# Designing a minibinder for a MoaF-like protein

The target is a MoaF-like domain-containing protein from Mitsuokella.

Target sequence: MKMKKVLVTMLAALSFASICSAADTSAKSVVPTAEQVAAAQAAAEKSKIATAATAEKEKQAFFKHVEGKTIAVSYDSGFKFNIDYPEVGVLRWTPTTGLSLAPSDNEQYEVAEVGKDIYQINWIEQKGIVISQVINFKTHKVFAYMTWNKEGERGNRASIFHRGTFTIHEANK

Starting binder sequence: SIADLEKPASEEFLAAMEAVKASGDPDKIRAFLKANPKQANRFFYQLAKDDGSKLLDYVSTPPGRLMFREYSELQ

Folding the sequences together gives this model.
Amino acid sequence: MKMKKVLVTMLAALSFASICSAADTSAKSVVPTAEQVAAAQAAAEKSKIATAATAEKEKQAFFKHVEGKTIAVSYDSGFKFNIDYPEVGVLRWTPTTGLSLAPSDNEQYEVAEVGKDIYQINWIEQKGIVISQVINFKTHKVFAYMTWNKEGERGNRASIFHRGTFTIHEANK
Amino acid sequence: SIADLEKPASEEFLAAMEAVKASGDPDKIRAFLKANPKQANRFFYQLAKDDGSKLLDYVSTPPGRLMFREYSELQ
Repeated sequence: MKMKKVLVTMLAALSFASICSAADTSAKSVVPTAEQVAAAQAAAEKSKIATAATAEKEKQAFFKHVEGKTIAVSYDSGFKFNIDYPEVGVLRWTPTTGLSLAPSDNEQYEVAEVGKDIYQINWIEQKGIVISQVINFKTHKVFAYMTWNKEGERGNRASIFHRGTFTIHEANK
Repeated sequence: SIADLEKPASEEFLAAMEAVKASGDPDKIRAFLKANPKQANRFFYQLAKDDGSKLLDYVSTPPGRLMFREYSELQ
């Protein structure tokens, strides 16, 4: 109720403030009708639903490649990871170059199919490292753009672009 | 042990490591790290333990990347 009332008030104020003349045909053509606003909102909602359906379909297709598997990644930077996929939309990574005996963290990822059996997987780690990974299940090549906070760099971000390969294993139980 | 990894690498190791890193010779780097496994583990653990950003910074330069690549191959 309060948010809807505030939204209507702000829209009315913006409409009044942004017009120069109500009698100007050009000004009227710039101000959408209630019917035009409703049609635009309906189209946007339809597009949002279609986008979500596509995202879910591609997340399921990716998961079929990795369900019950461990992906052992070896990057040319020297980083090595085991990646498990406990459920759709969730990955768990474990460094295998590592000095860590801690359990791996779960990360929620977004994914897109960018070619036949080629996926871009993006996630933000709890500590703020952002990963954009491209994985090719035909060639077993993997690429990762990693970025992290670094004060004084462009946009206060540093980055590294890893190139590597992976092998696929049954997940250990 | 984790307790051992929490110890800093010695000043002597760090000085020798910088000299080997400056050589840019992967065979010398590998031999040095293989001869000093506890100190190498302490060094890289200290870079990695918080959020990994210090290790990412280290490998963002070619000499640091070569150092870590040779270390990783020994693991």

The structures and effects described here are computed predictions, plausible but never checked by measurement.

## The target's F79 and its surroundings

What is the predicted binding verdict on changing the starting binder from D to I at position 51, R to W at 69 and Y to Q at 71?

Unfavorable: predicted binding is much weaker. In the starting design, which remains the reference, D51 rests against the target's K127, R69 hydrogen-bonds to the backbone of the target's D76, and Y71 grazes the target's T97 and L99. The candidate has no reliable docked position. Removing an acid beside a lysine or losing the arginine's hydrogen bond could each contribute.

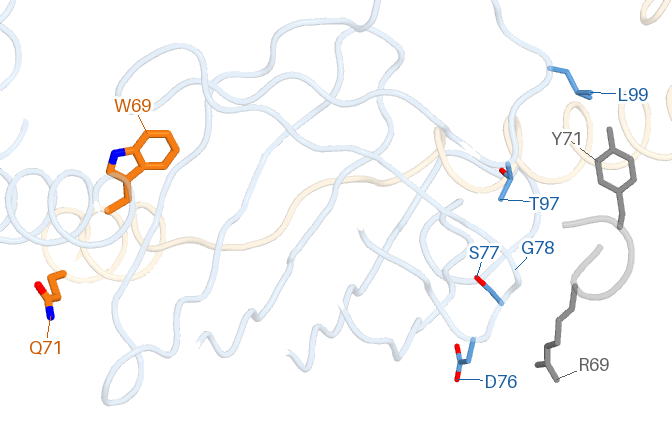
R to W at position 69 and Y to Q at 71, laid onto the reference pose, with old side chains in gray, new ones in orange and the target's D76, S77, G78, T97 and L99 in blue. In every panel, a dashed line is a polar contact in that particular model; a bond that most other predictions lack is treated as absent in the text.

Can you tell whether L to M at position 56, with S to L at 72, improves or worsens predicted binding?

It worsens it greatly, and both changes are dropped. The binder's L56 lies against F79, I129 and W148, a hydrophobic patch on the target's strands, while its S72 hydrogen-bonds to the backbone of the target's G78. Leucine at 72 cannot make that side-chain bond, and flexible methionine may fill the patch less snugly. Either could explain why the candidate finds no dependable pose.

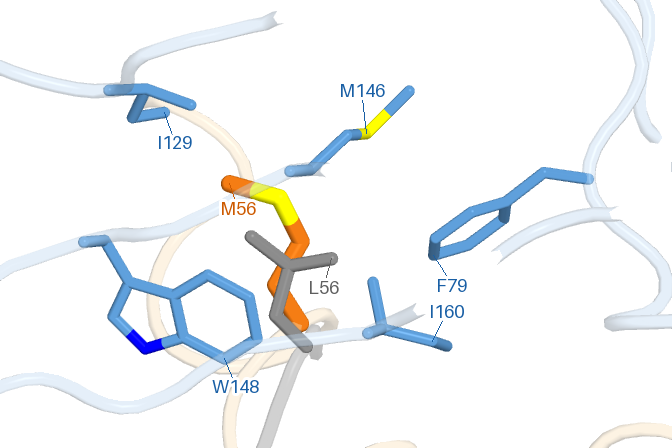
L to M at position 56, near the target's F79, I129, M146, W148 and I160.

What impact do L to Y at position 55 and F to V at 68 have on predicted binding strength?

It falls steeply, so the reference stays. The binder's L55 and F68 both touch the target's F79, and F68 also covers the target's G78 and T97. Glycine has no side chain, leaving exposed backbone that a broad ring can lie across. Valine probably reaches too little of it, and tyrosine may crowd position 55, though the candidate's placement is too uncertain to show this.

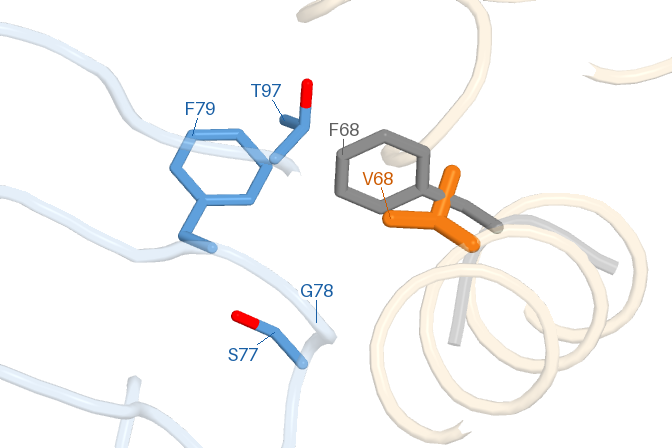
F to V at position 68, beside the target's S77, G78, F79 and T97.

## The target's K150, K127 and nearby residues

What is the verdict on D to H at position 57 together with R to E at 65?

Unfavorable: binding is expected to be weaker, and neither change is kept. The binder's D57 hydrogen-bonds to the target's W148 and forms a salt bridge with its K150, while the binder's R65 leans on the target's S77. Histidine lacks the negative charge for that bridge, and glutamate at 65 could be repelled by the target's D76. These are inferences, since no clear pose emerges.

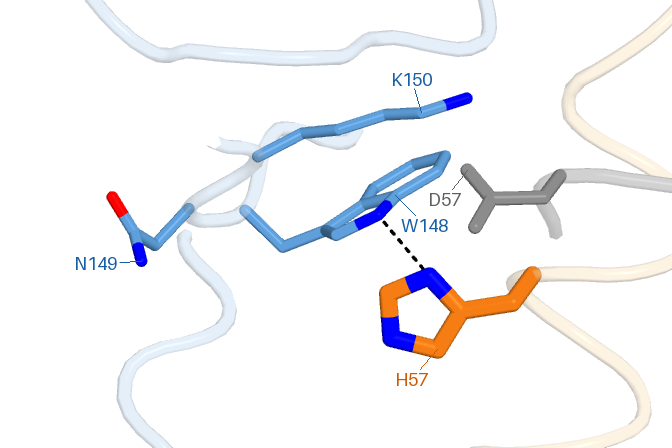
D to H at position 57, with the target's W148, N149 and K150.

Does D to N at position 51, combined with F to V at 68, help or hurt predicted binding?

It hurts badly, leaving the reference as it is. Asparagine keeps the shape of the binder's D51 but removes its charge next to the target's K127. Valine again takes the ring away from the target's G78 and F79. Both candidates with V68 so far lack a trustworthy pose, which casts suspicion on valine without clearing asparagine.

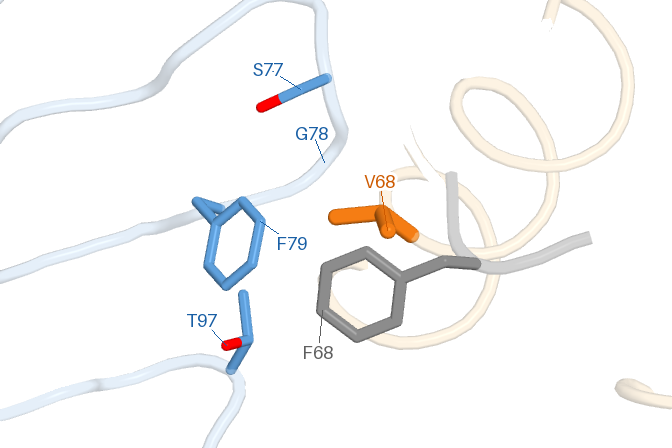
F to V at position 68, laid onto the reference pose by the target's S77, G78, F79 and T97.

## The target's W148 and the surrounding surface

How do S to A at position 60 and E to I at 70 affect predicted binding strength?

It increases, and this candidate becomes the reference with both changes. The binder's S60 has no lasting contact with the target, whereas A60 settles against the target's W148. Position 70 makes no steady contact as either residue. The added packing on tryptophan is a plausible cause, although alanine's strong preference for helices, or an indirect effect of I70, could also matter.

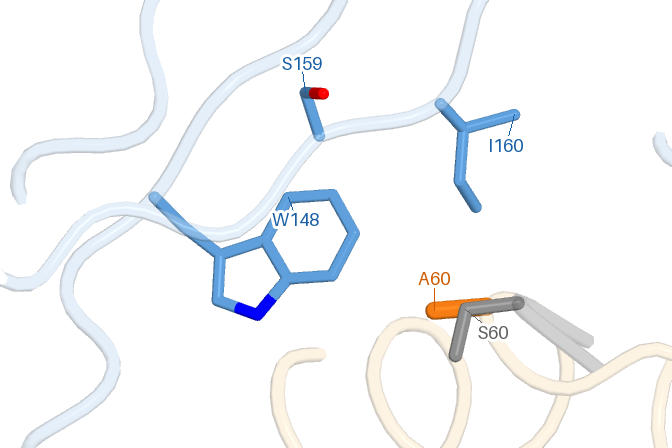
S to A at position 60, near the target's W148, S159 and I160.

What is the binding verdict on L to E at position 56 plus F to V at 68?

Unfavorable: the prediction is for far weaker binding, and the reference holds. Glutamate puts a charge where the binder's L56 meets the target's F79, I129 and W148, and burying a charge among nonpolar groups is usually costly. The candidate cannot be placed with confidence, but that is true of every V68 candidate, so glutamate's own share is unknown.

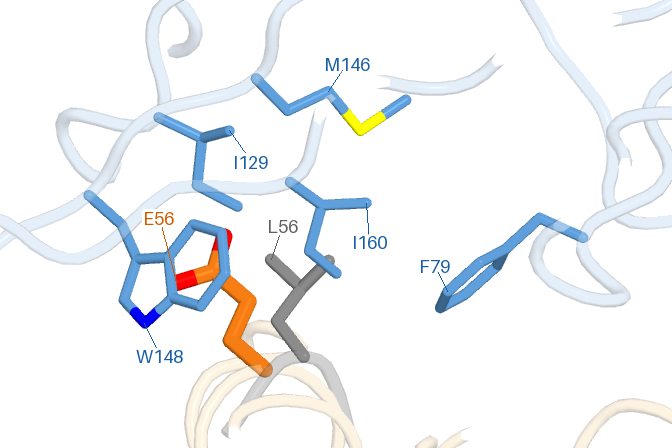
L to E at position 56, laid onto the reference pose among the target's F79, I129, M146, W148 and I160.

## The edges of the interface

Can you tell whether I to L at position 2, Y to F at 58 and R to G at 65 improve or worsen predicted binding?

They improve it, and all three enter the reference. The binder gives up a faint touch between its I2 and the target's S100, along with the contact of its R65 with the target's S77. Position 58 has no steady partner before or after. The contacts do not explain the gain, but they show that arginine at 65 is dispensable in this combination.

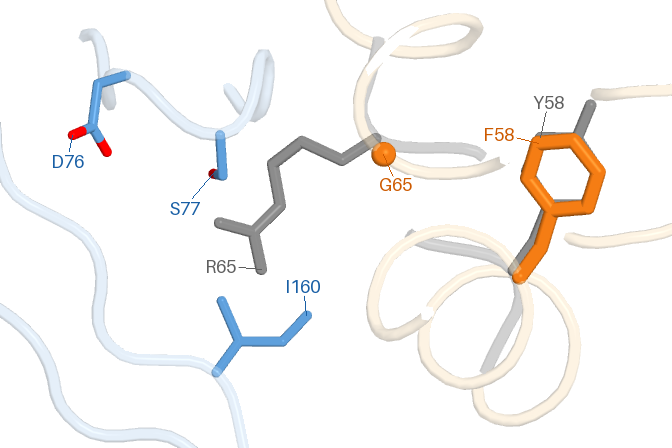
R to G at position 65 and Y to F at 58, with the target's D76, S77 and I160.

What happens to predicted binding strength with M to Q at position 17 and K to I at 54?

It decreases sharply, and the changes are discarded. Neither M17 nor K54 of the binder is in steady contact with the target, yet the candidate loses its well-defined pose. Contacts offer no explanation. One possibility is that the changes disturb the binder's own helices, which hold the contacting residues in place.

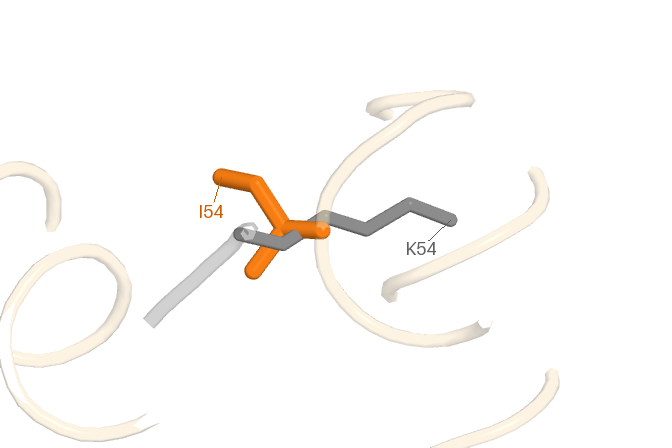
K to I at position 54, with no target residue close enough to be drawn.

What is the verdict on Y to N at position 45, L to M at 55 and F to D at 68?

Unfavorable: modelled binding is much weaker, so the reference is unchanged. The binder's Y45 lies on the target's L101, its L55 on the target's F79, and its F68 on the target's G78 and F79. Two large rings give way to small polar groups, probably stripping away hydrophobic contact. With no credible pose, the milder change at 55 cannot be judged separately.

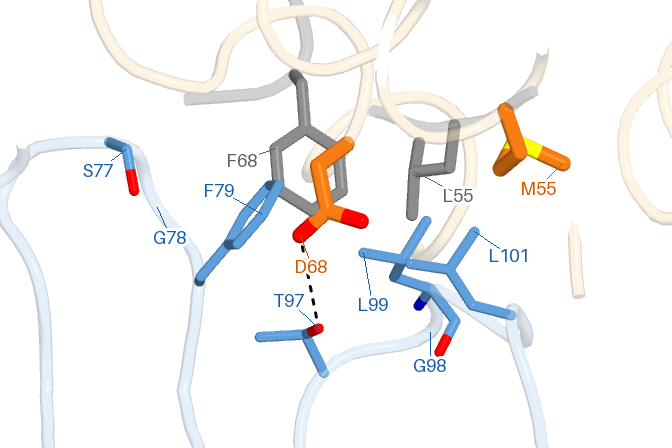
F to D at position 68 and L to M at 55, near the target's G78, F79, L99 and L101.

## Binder helices facing L101, W148 and K150

Is predicted binding better or worse with A to G at position 48 and D to M at 57?

It is far worse, and neither change goes forward. Glycine removes the methyl group that the binder's A48 sets against the target's L101, and may loosen its helix. Methionine cannot reproduce D57's hydrogen bond to the target's W148 or its salt bridge to K150. Both candidates lacking D57 have no settled pose, suggesting that the acid matters, though each carries a second change.

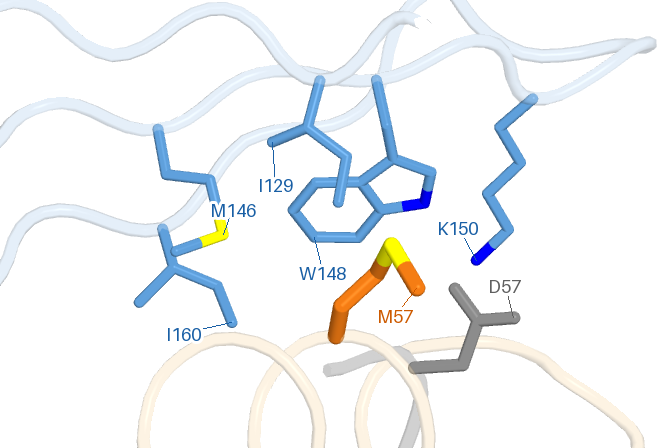
D to M at position 57, near the target's I129, W148, K150 and I160.

What is the impact of S to T at position 53 and A to D at 60 on predicted binding strength?

It rises, and both changes join the reference. The binder's S53 only brushes the target's W148, while T53, with its extra methyl group, packs against both I129 and W148. The binder's D60 keeps alanine's contact with W148 and adds a salt bridge to the target's K150. Elsewhere, the binder's Y45 gains contact with the target's A102. Better packing and charge pairing may both contribute.

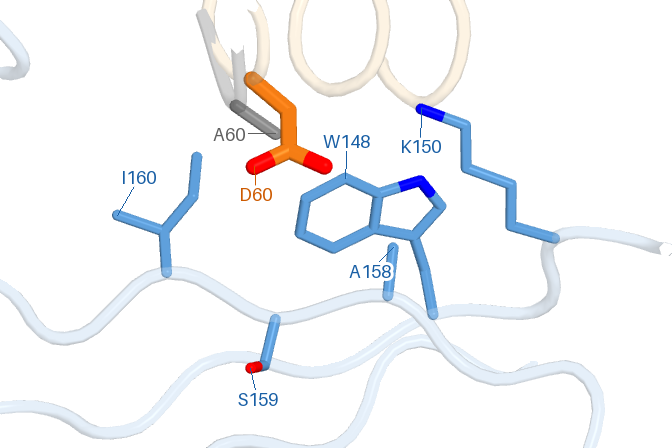
A to D at position 60, with the target's W148, K150, A158, S159 and I160.

## The target's F79 and the loops around L99

What is the binding verdict on L to M at position 56 with F to L at 68?

Unfavorable: computed binding is much weaker, and the reference stands. Here the candidate does hold a pose. Like leucine, the binder's M56 touches the target's F79, I129, M146 and W148. The binder's L68 keeps the target's G78 and F79 but loses F68's contact with L99, and the binder's V59 parts from the target's I160. These losses seem modest for such a drop, so the quality of the fit may matter too. Both M56 candidates fare poorly, although neither isolates it.

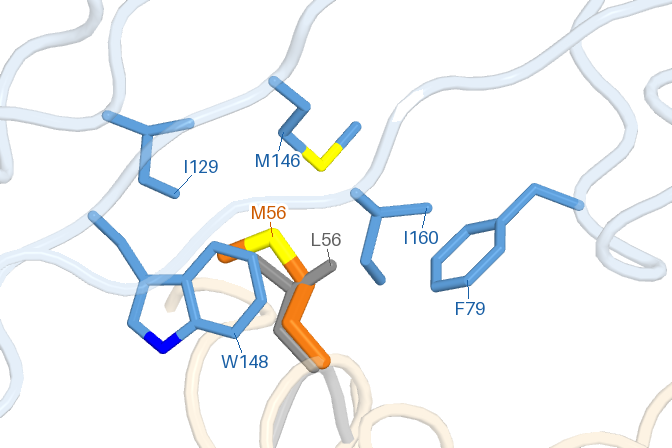
L to M at position 56, against the target's F79, I129, M146, W148 and I160.

Can you tell whether L to M at position 5 and Y to L at 71 improve or worsen predicted binding?

They worsen it markedly and are set aside. In the reference, the binder's L5 packs against the target's L101, and its Y71 skims the target's T97, G98 and L99. The candidate has no convincing docked arrangement. Methionine may suit L101 less well, or the ring at 71 may matter more than its light contacts suggest.

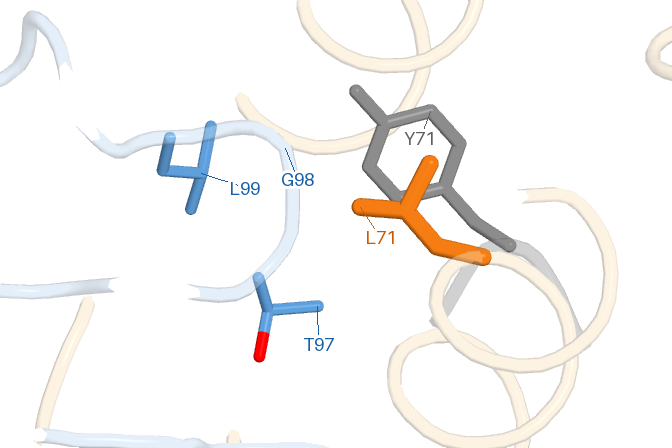
Y to L at position 71, laid onto the reference pose near the target's T97, G98 and L99.

How does predicted binding strength respond to F to M at position 68 and Y to W at 71?

It is essentially unaffected, so the reference is retained. The binder's M68 still covers the target's G78 and F79 but misses L99, while its larger W71 now packs on G98 and L99. The binder's R69 gains contact with the target's D76, and its V59 loses the target's I160. Tryptophan may be making up for what methionine gives away, so a ring at 68 is not strictly required.

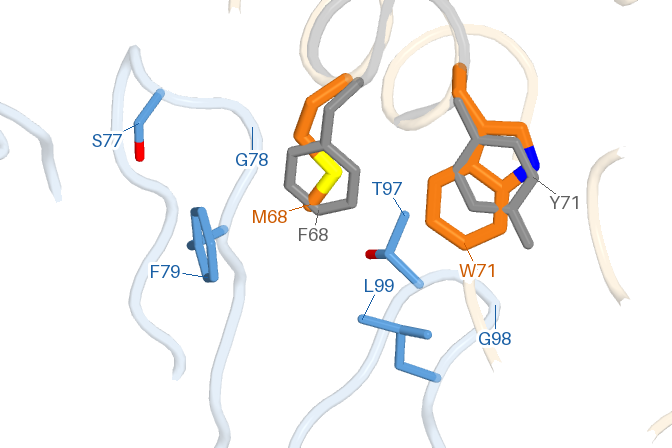
F to M at position 68 and Y to W at 71, with the target's G78, F79, T97, G98 and L99.

## What the target wants from a binder

The best design is the reference that gained T53 and D60, and it also carries L2, F58, G65 and I70. It is predicted to bind far better than the starting binder, with a confidently modelled interface.

Its sequence is: SLADLEKPASEEFLAAMEAVKASGDPDKIRAFLKANPKQANRFFYQLAKDDGTKLLDFVDTPPGGLMFRIYSELQ

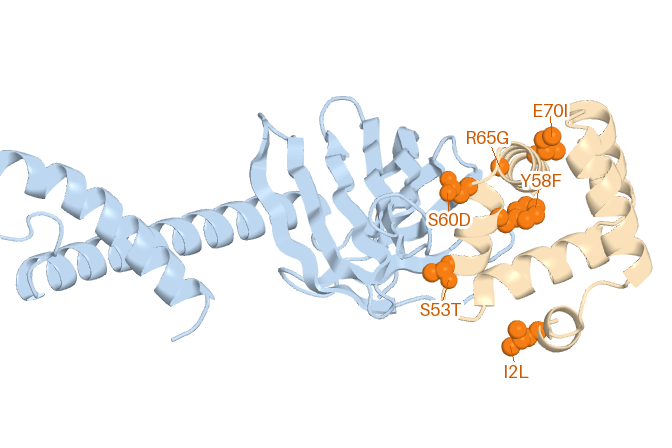
The whole final complex, with the target in pale blue, the binder in pale orange and side chains that differ from the start as orange spheres.

The predictions favor close hydrophobic packing on the target's F79, I129, M146, W148 and I160. The binder supplies it through leucine at 56, supported by leucine at 55, valine at 59 and threonine at 53. At the edge of this patch, they favor aspartates at binder positions 57 and 60, both paired with the target's K150, with D57 also hydrogen-bonding to W148.

Over the target's G78, F79 and L99, the predictions favor phenylalanine at binder position 68, though methionine is tolerated alongside tryptophan at 71. The best design also keeps S72 for its hydrogen bond to the backbone of the target's G78, L5 and Y45 against the target's L101, and D51 beside the target's K127.

The changes to avoid are those seen in candidates with weaker predicted binding: valine, leucine or aspartate at binder position 68, methionine or glutamate at 56, loss of the acid at 51 or 57, tyrosine or methionine at 55, and loss of the ring at 71. Even changes away from the target, such as the pair at 17 and 54, can be costly in the model. Every candidate combines changes, so these preferences are inferred from patterns and none is established for a single residue.